Scientist: The target is a DUF424 family protein from a Candidatus Woesearchaeota archaeon.

Target sequence: MNIKIHKTKFSTTVALCDSNLIGKILKDKNPEIKLSERFYKGEDLSEEKVIAILKGANSTNIVGEKSIRIALKAGVIDKENIRKIKGVPFAISIAL

Starting nanobody, numbered sequentially along the chain: EVQLVESGGGLVQAGGSLRLSCVASGITLSEYALAWYRQPPGNERDWVATIFHSIPFYADSVKGRFTVSRDNAKNTLYLQMNSLEPEDTATYYCWDQLHGIWGQGTLVTVSS

Predicted structure:
């Protein structure tokens, strides 16, 4: 599982993506979706460290079945926030 | 400086339409999640729509009535709102995930 922390002076966004999905293009007949390394490729960390980092984030971008399972366990997303792109689950959250 | 500026809000009768714009400066609105949220008077900010790359997603309450889109050449996110209802009355905010920033909001009032 790959976790990347995007920190600005305004907020912290955590991108969490299944490692096997990074760099893949999710394409149908419509414009392609690239799970870019620039946004998703960070560190491969333990589940415990990932949960801790997720809980401290101002927003999250979560892609893949393993990543979604862990984000649910961390309590940073709800099941109703989960969407699918070409069968791949994803969720985007913000702490208001 | 990075900014998002919403516009296009106003007073409209139920059944009417409005198009909201969110213009970005200091950044390019290209590869990350962009969203519209709304805050009804006296309530919390609710999710309305997200566009991830070019694929839109909608809250159930607005599906079929609202369309989110973006024009990368104009660095602008749009929300086309049709068949407006009084329950759509809110301040509408755009949000850019990469930079973690919000716009200032634009007020939409739907009269019965």
């Amino acid at each position: 599982m790959n976790i990347k922390i995007h920190k600005t002076k305004f907020s912290t966004t955590v991108a969490l993506c299944d490692s096997n999905l990074i760099g893949k293009i999710l394409k149908d007949k419509n414009p392609e979706i690239k799970l870019s390394e620039r946004f998703y490729k960070g560190e491969d960390l333990s589940e415990e460290k990932v949960i801790a980092i997720l809980k401290g984030a101002n927003s999250t971008n979560i892609v893949g079945e393993k990543s979604i399972r862990i984000a649910l366990k961390a309590g940073v997303i709800d099941k109703e926030n989960i969407r699918k792109i070409k069968g791949v689950p994803f969720a985007i959250s913000i702490a208001l | 400086e990075v900014q998002l500026v919403e516009s296009g809000g106003g007073l409209v009768q139920a059944g009417g339409s409005l198009r909201l714009s969110c213009v970005a400066s200091g950044i390019t609105l290209s590869e990350y999640a962009l969203a519209w949220y709304r805050q009804p008077p006296g309530n919390e900010r609710d999710w309305v729509a997200t566009i991830f790359h070019s694929i839109p997603f909608y809250a159930d309450s607005v599906k079929g009535r609202f369309t989110v889109s973006r024009d990368n050449a104009k660095n602008t996110l749009y929300l086309q709102m049709n068949s407006l209802e009084p329950e759509d009355t809110a301040t509408y905010y755009c949000w850019d995930q990469l930079h973690g920033i919000w716009g200032q909001g634009t007020l939409v009032t739907v009269s019965s």

Colleague: All structures and binding effects here are computed predictions that only experiments could confirm.

Scientist: The first trial is A33W, in the binder's CDR1. What happens?

Colleague: It underperforms the starting design in silico. The small alanine rests against target I92, whereas tryptophan also reaches S59, T60, N61 and I94. The pose shifts, however, and although other contacts form, binder E31 loses its salt bridge to target R38 and binder Q97 its backbone hydrogen bond to target T13. The ring probably needs more room than this spot offers. The starting design remains the parent, the best design so far.

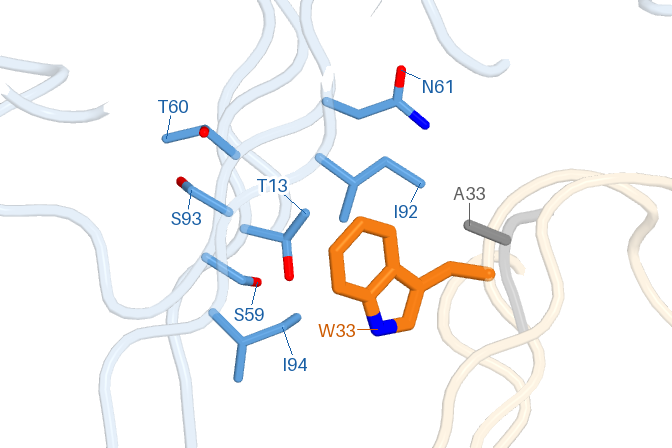
A33W near target S59, T60, N61, I92 and I94, with the old side chain in gray, the new one in orange and target residues in blue. In every panel, a dashed line is a polar contact in that particular model; the text counts only contacts that most of the models share.

Scientist: What about Y32L, next door in CDR1?

Colleague: Computed binding goes up, and this becomes the parent. Tyrosine lies against target F39, while leucine touches both F39 and Y40. Binder E31 also trades its salt bridge with target R38 for contact with F39. A compact, branched hydrophobe may settle more comfortably against this aromatic patch of helix.

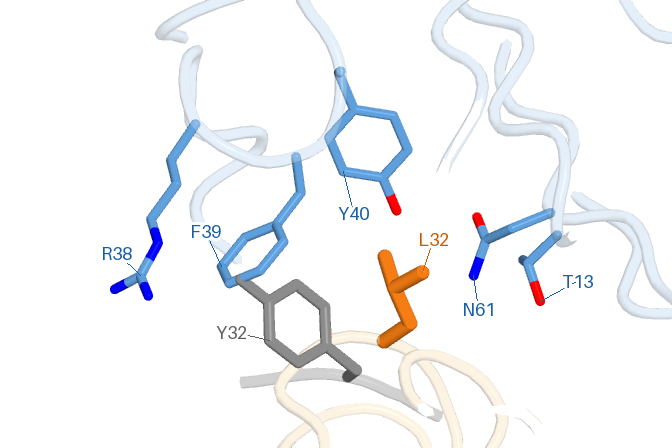
Y32L with target R38, F39 and Y40.

Scientist: With L32 carried forward, how does H53Y in CDR2 do?

Colleague: It comes out about level with the parent in silico. Histidine contacts target I33. Tyrosine keeps that, adds K34, and hydrogen bonds to the target backbone at K34 and S36. Losses elsewhere, including the backbone hydrogen bond from binder H99 to target T8, may cancel those gains. H53 stays.

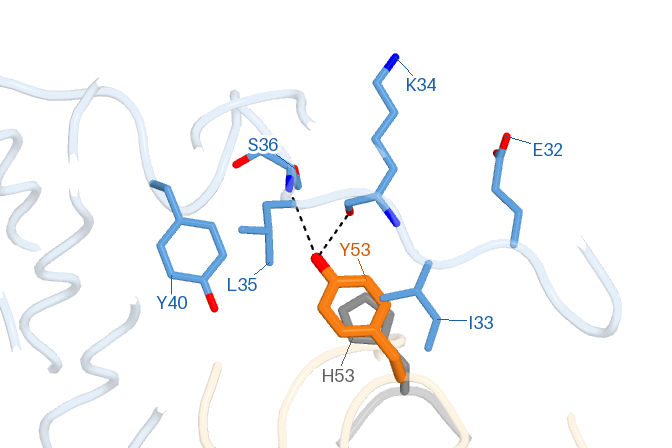
H53Y with target I33, K34 and S36.

Scientist: And I55F, in the same loop?

Colleague: Computed binding hardly moves. Isoleucine touches target P31, I33 and I85; phenylalanine holds on to I33 and I85 but swaps P31 for K86. Either hydrophobic shape seems able to cover this surface, and the parent keeps isoleucine.

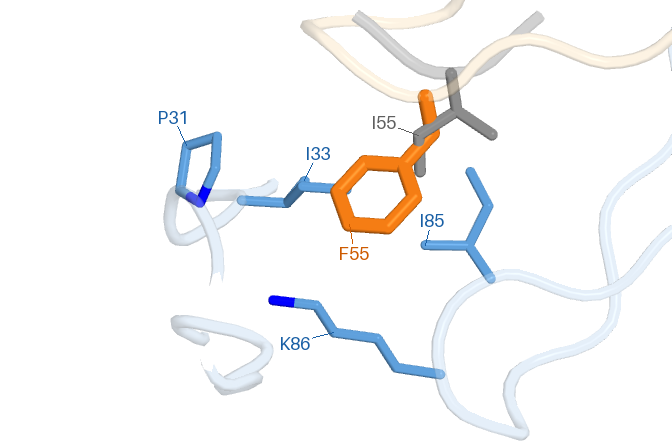
I55F among target P31, I33, I85 and K86.

Scientist: What does F52L, also in CDR2, do?

Colleague: It roughly matches the parent in silico and is not adopted. Phenylalanine meets target I33, F90 and I92, while leucine retains F90 and I92, and binder S54 picks up target P31. A smaller hydrophobe apparently does the job without an aromatic ring.

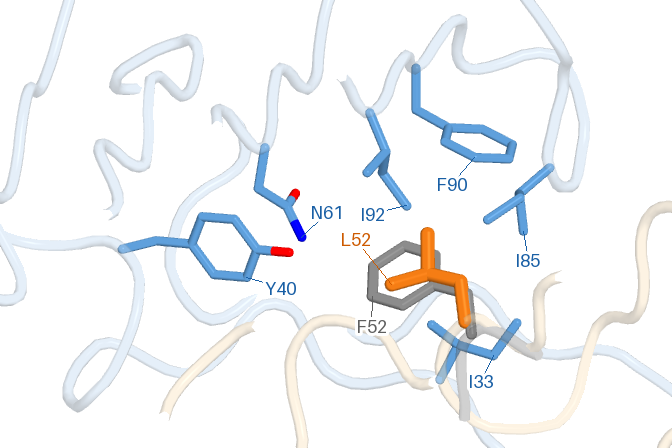
F52L with target I33, F90 and I92.

Scientist: How about T50W in CDR2?

Colleague: That edit outperforms the parent in silico. Threonine only grazes target I92, but tryptophan lies against R83, F90 and I92. Its broad ring probably fills underused space over these strands, where aromatic, aliphatic and arginine side chains all offer surfaces for packing. Binder F52 gives up target I33 and I92 in the process. The new parent carries L32 and W50.

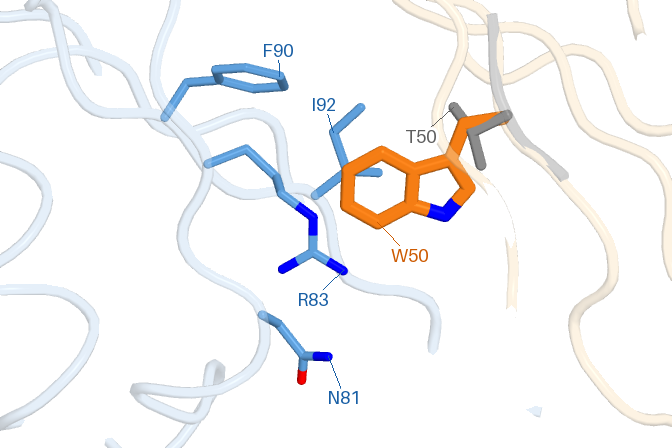
T50W with target R83, F90 and I92.

Scientist: What happens with H53Y on this parent?

Colleague: This time computed binding goes down, so histidine stays. Tyrosine again keeps target I33 and hydrogen bonds to the K34 backbone, but makes no bond to S36. Meanwhile binder E31 loses target F39, and binder L98 loses target H6, which may outweigh the gain. The same edit can fare differently once its surroundings change.

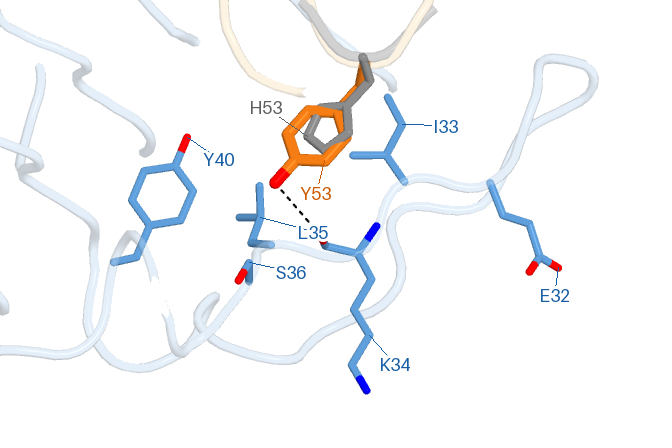
H53Y beside target I33, K34, S36 and Y40.

Scientist: In CDR3, what comes of H99Y?

Colleague: There is no clear change in computed binding, and the parent stands. Both residues make a backbone hydrogen bond to target T8, and tyrosine adds nothing further. That fits a position that contributes mainly through its main chain.

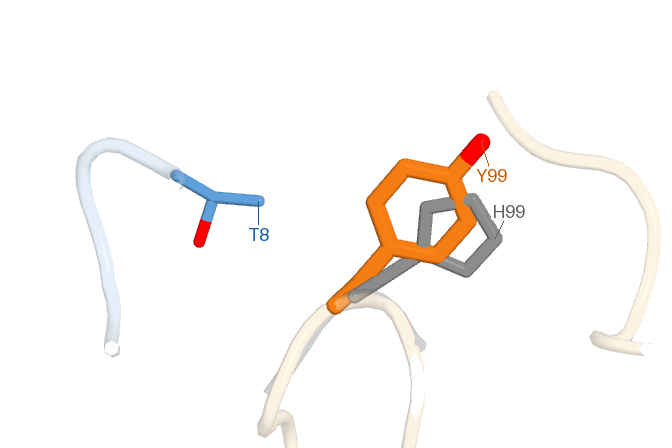
H99Y with target T8.

Scientist: And L32Y, which puts the original tyrosine back in CDR1?

Colleague: The reversal underperforms in silico. Like leucine, tyrosine now touches target F39 and Y40, and it even hydrogen bonds to S36. Yet binder E31 comes off target F39, and binder W50 comes off target F90. So reaching Y40 cannot be the whole story: leucine, which stays, may also let other binder residues sit better.

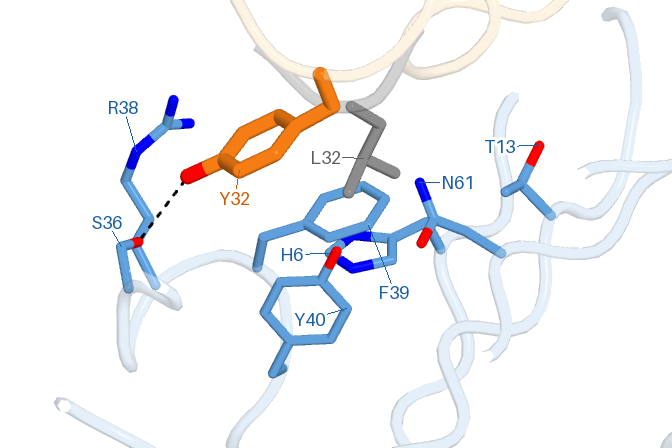
L32Y with target S36, F39 and Y40.

Scientist: How does W95L in CDR3 fare?

Colleague: Computed binding drops, and the edit is set aside. Tryptophan spans target S59 and I94, whereas leucine reaches only I94. The smaller side chain likely leaves part of this strand surface uncovered.

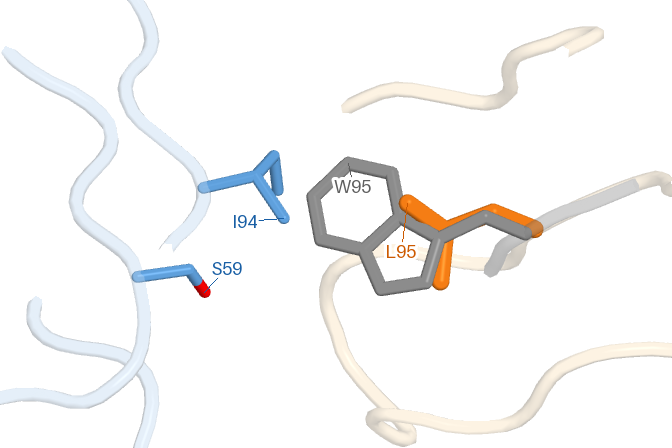
W95L with target S59 and I94.

Scientist: What about G100M, further along CDR3?

Colleague: It underperforms the parent by a wide margin in silico. Glycine just brushes target F10 and S11, while methionine presses against S11, N58 and S59. Those added contacts don't explain the result. Perhaps the loop needs glycine's small size or its freedom to adopt unusual backbone angles. G100 is retained.

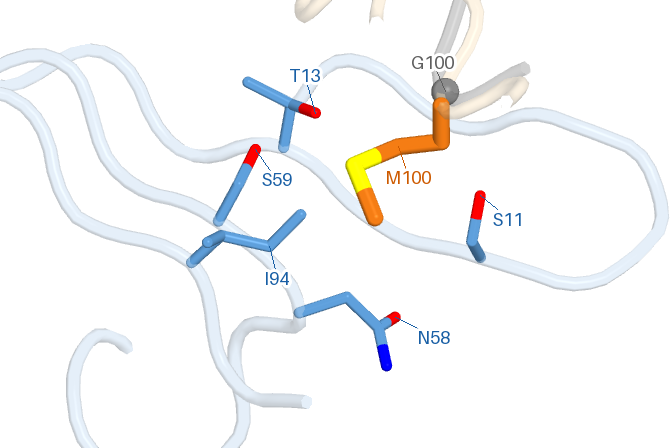
G100M near target S11, N58 and S59.

Scientist: Back in CDR2, what does S54W give?

Colleague: Much the same computed binding as the parent. Serine touches target P31, and the far larger tryptophan still touches only that loop residue. The extra bulk seems to find nothing more to cover, so serine remains.

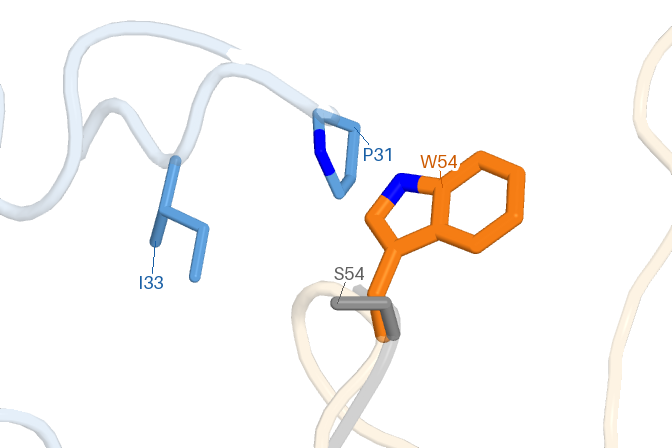
S54W with target P31 and I33.

Scientist: And W95Y in CDR3?

Colleague: Tyrosine underperforms in silico. It keeps target I94 and replaces tryptophan's packing against S59 with a hydrogen bond. Elsewhere, binder R45 gains target L96 while binder E31 loses target F39. Together with the leucine trial, this suggests that the breadth of the tryptophan ring matters more than simply being aromatic or hydrophobic. W95 stays.

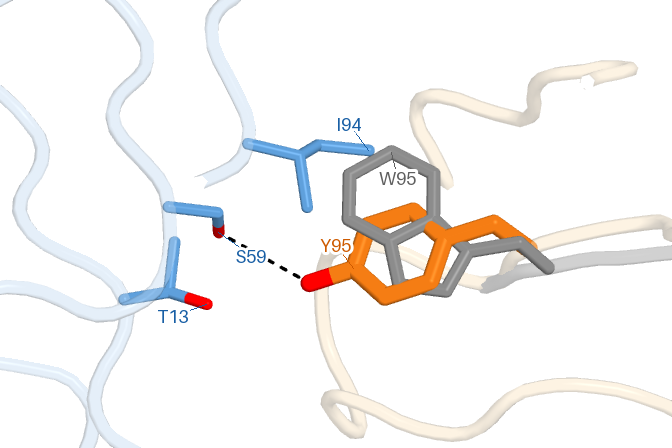
W95Y with target T13, S59 and I94.

Scientist: Q97N shortens a CDR3 side chain by one carbon. What follows?

Colleague: Computed binding falls sharply. Glutamine rests on target T13 and hydrogen bonds to S59, N61 and the backbone of T60, while its own backbone bonds to T13. Asparagine preserves the bonds to T13 and N61, but loses those to S59 and T60, along with the T13 packing. The same amide on a shorter stalk apparently cannot reach the whole polar site. The parent is unchanged.

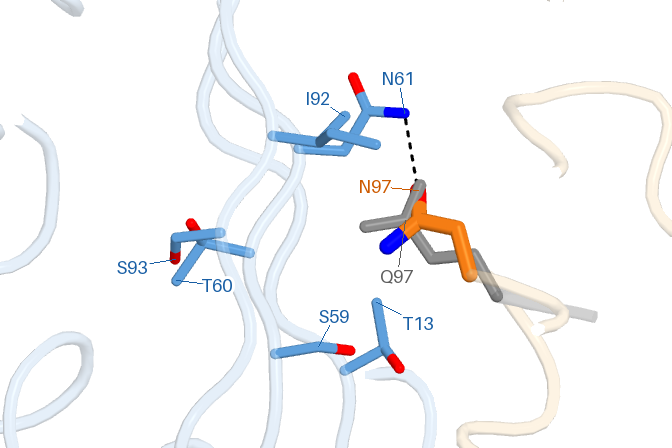
Q97N among target T13, S59, T60 and N61.

Scientist: What is the effect of F52S in CDR2?

Colleague: In silico, it underperforms and is dropped. In this parent, phenylalanine sits against target I85 and F90; serine scarcely reaches N61. Binder W50 and F57 both lose target F90 as well, although binder H53 gains packing and a hydrogen bond with target Y40. Since leucine is tolerated in the earlier parent, the likely requirement is hydrophobic bulk that supports the cluster around target F90.

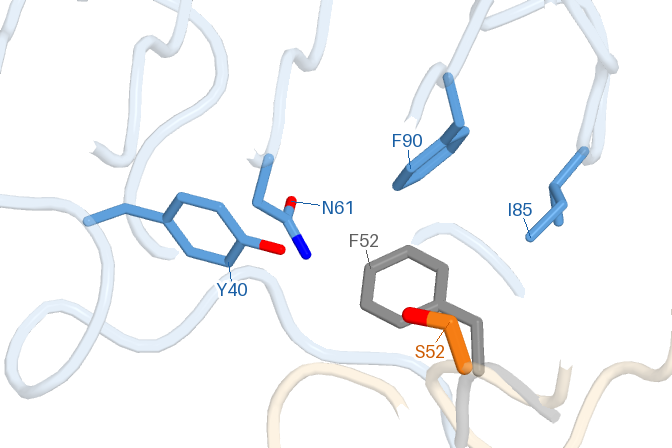
F52S with target Y40, N61, I85 and F90.

Scientist: How does Q97L in CDR3 turn out?

Colleague: Computed binding goes down steeply, so glutamine stays. The complex cannot be placed reliably, which leaves leucine's contacts unknown. Its side chain has no way to make glutamine's hydrogen bonds with target S59, T60 and N61. Alongside the asparagine result, that suggests this site needs both polarity and reach.

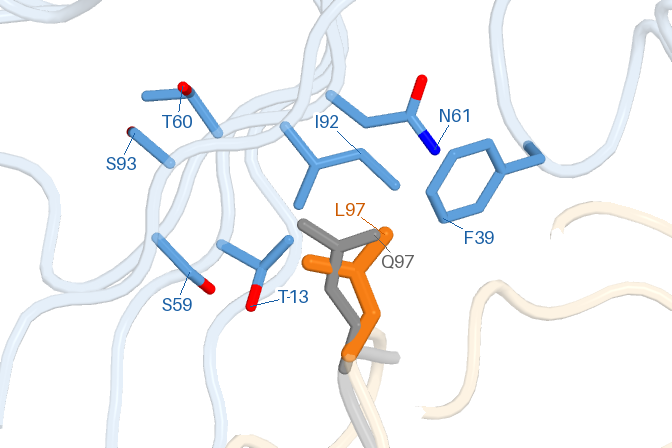
Q97L with target T13, S59, T60 and N61.

Scientist: And I101E, in the same loop?

Colleague: It underperforms the parent heavily in silico and is not kept. Isoleucine leans on target F10, while glutamate finds no stable partner. Binder E31 also loses target F39, and binder F52 moves from target I85 to I33. A charged carboxylate is costly to strip of water and is probably a poor match for that nonpolar ring.

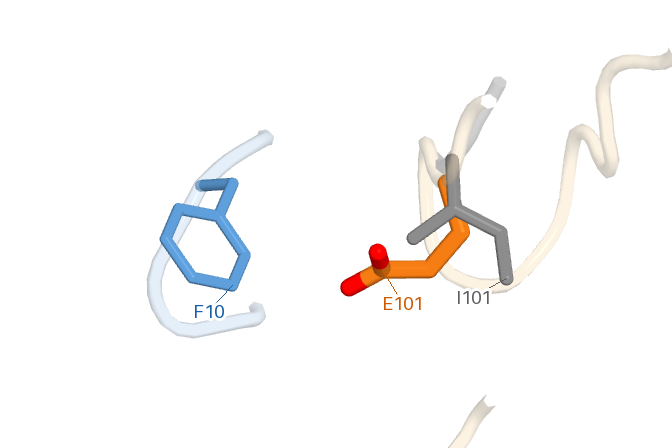
I101E beside target F10.

Scientist: What about F52M in CDR2?

Colleague: Computed binding holds about steady, and phenylalanine remains. Methionine keeps target F90 but lets go of I85, while binder I55 gains target P31. This agrees with the other edits here: leucine and methionine maintain contact with F90 and are tolerated, whereas serine loses it.

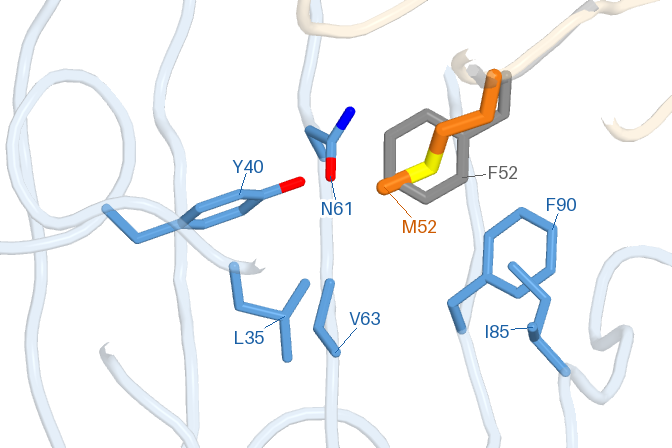
F52M with target Y40, I85 and F90.

Scientist: Which design is best overall?

Colleague: The one carrying Y32L and T50W. It far outperforms the starting nanobody in silico, though its interface is predicted with only moderate confidence.

Final sequence: EVQLVESGGGLVQAGGSLRLSCVASGITLSELALAWYRQPPGNERDWVAWIFHSIPFYADSVKGRFTVSRDNAKNTLYLQMNSLEPEDTATYYCWDQLHGIWGQGTLVTVSS

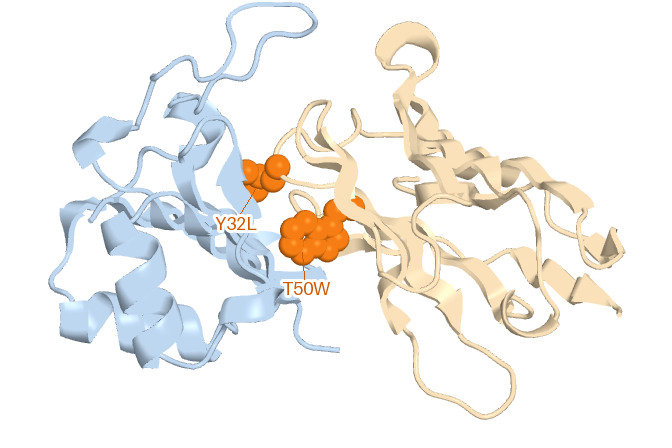
The whole final complex, with the target in pale blue, the binder in pale orange and the side chains changed by Y32L and T50W as orange spheres.

Scientist: So what does this target want from a binder?

Colleague: The predictions favor a precise polar anchor with well-fitted hydrophobic contacts around it. The anchor is glutamine at binder position 97, reaching target T13, S59, T60 and N61. Broad tryptophan rings suit binder position 50, over target R83, F90 and I92, and position 95, over target S59 and I94. The binder also does best in silico with leucine at 32 against target F39 and Y40, a sizeable hydrophobe at 52 against target F90, and isoleucine at 101 against target F10.

The predictions argue against bulky replacements for binder A33 and G100, a shorter or nonpolar residue at 97, smaller side chains at 95, serine at 52 and a negative charge at 101. Larger aromatics at binder 53, 54, 55 and 99 bring no computed gain, and tyrosine at 53 is unfavorable once W50 is present. Extra contacts seem most useful when they fill open space and leave the rest of the interface well seated.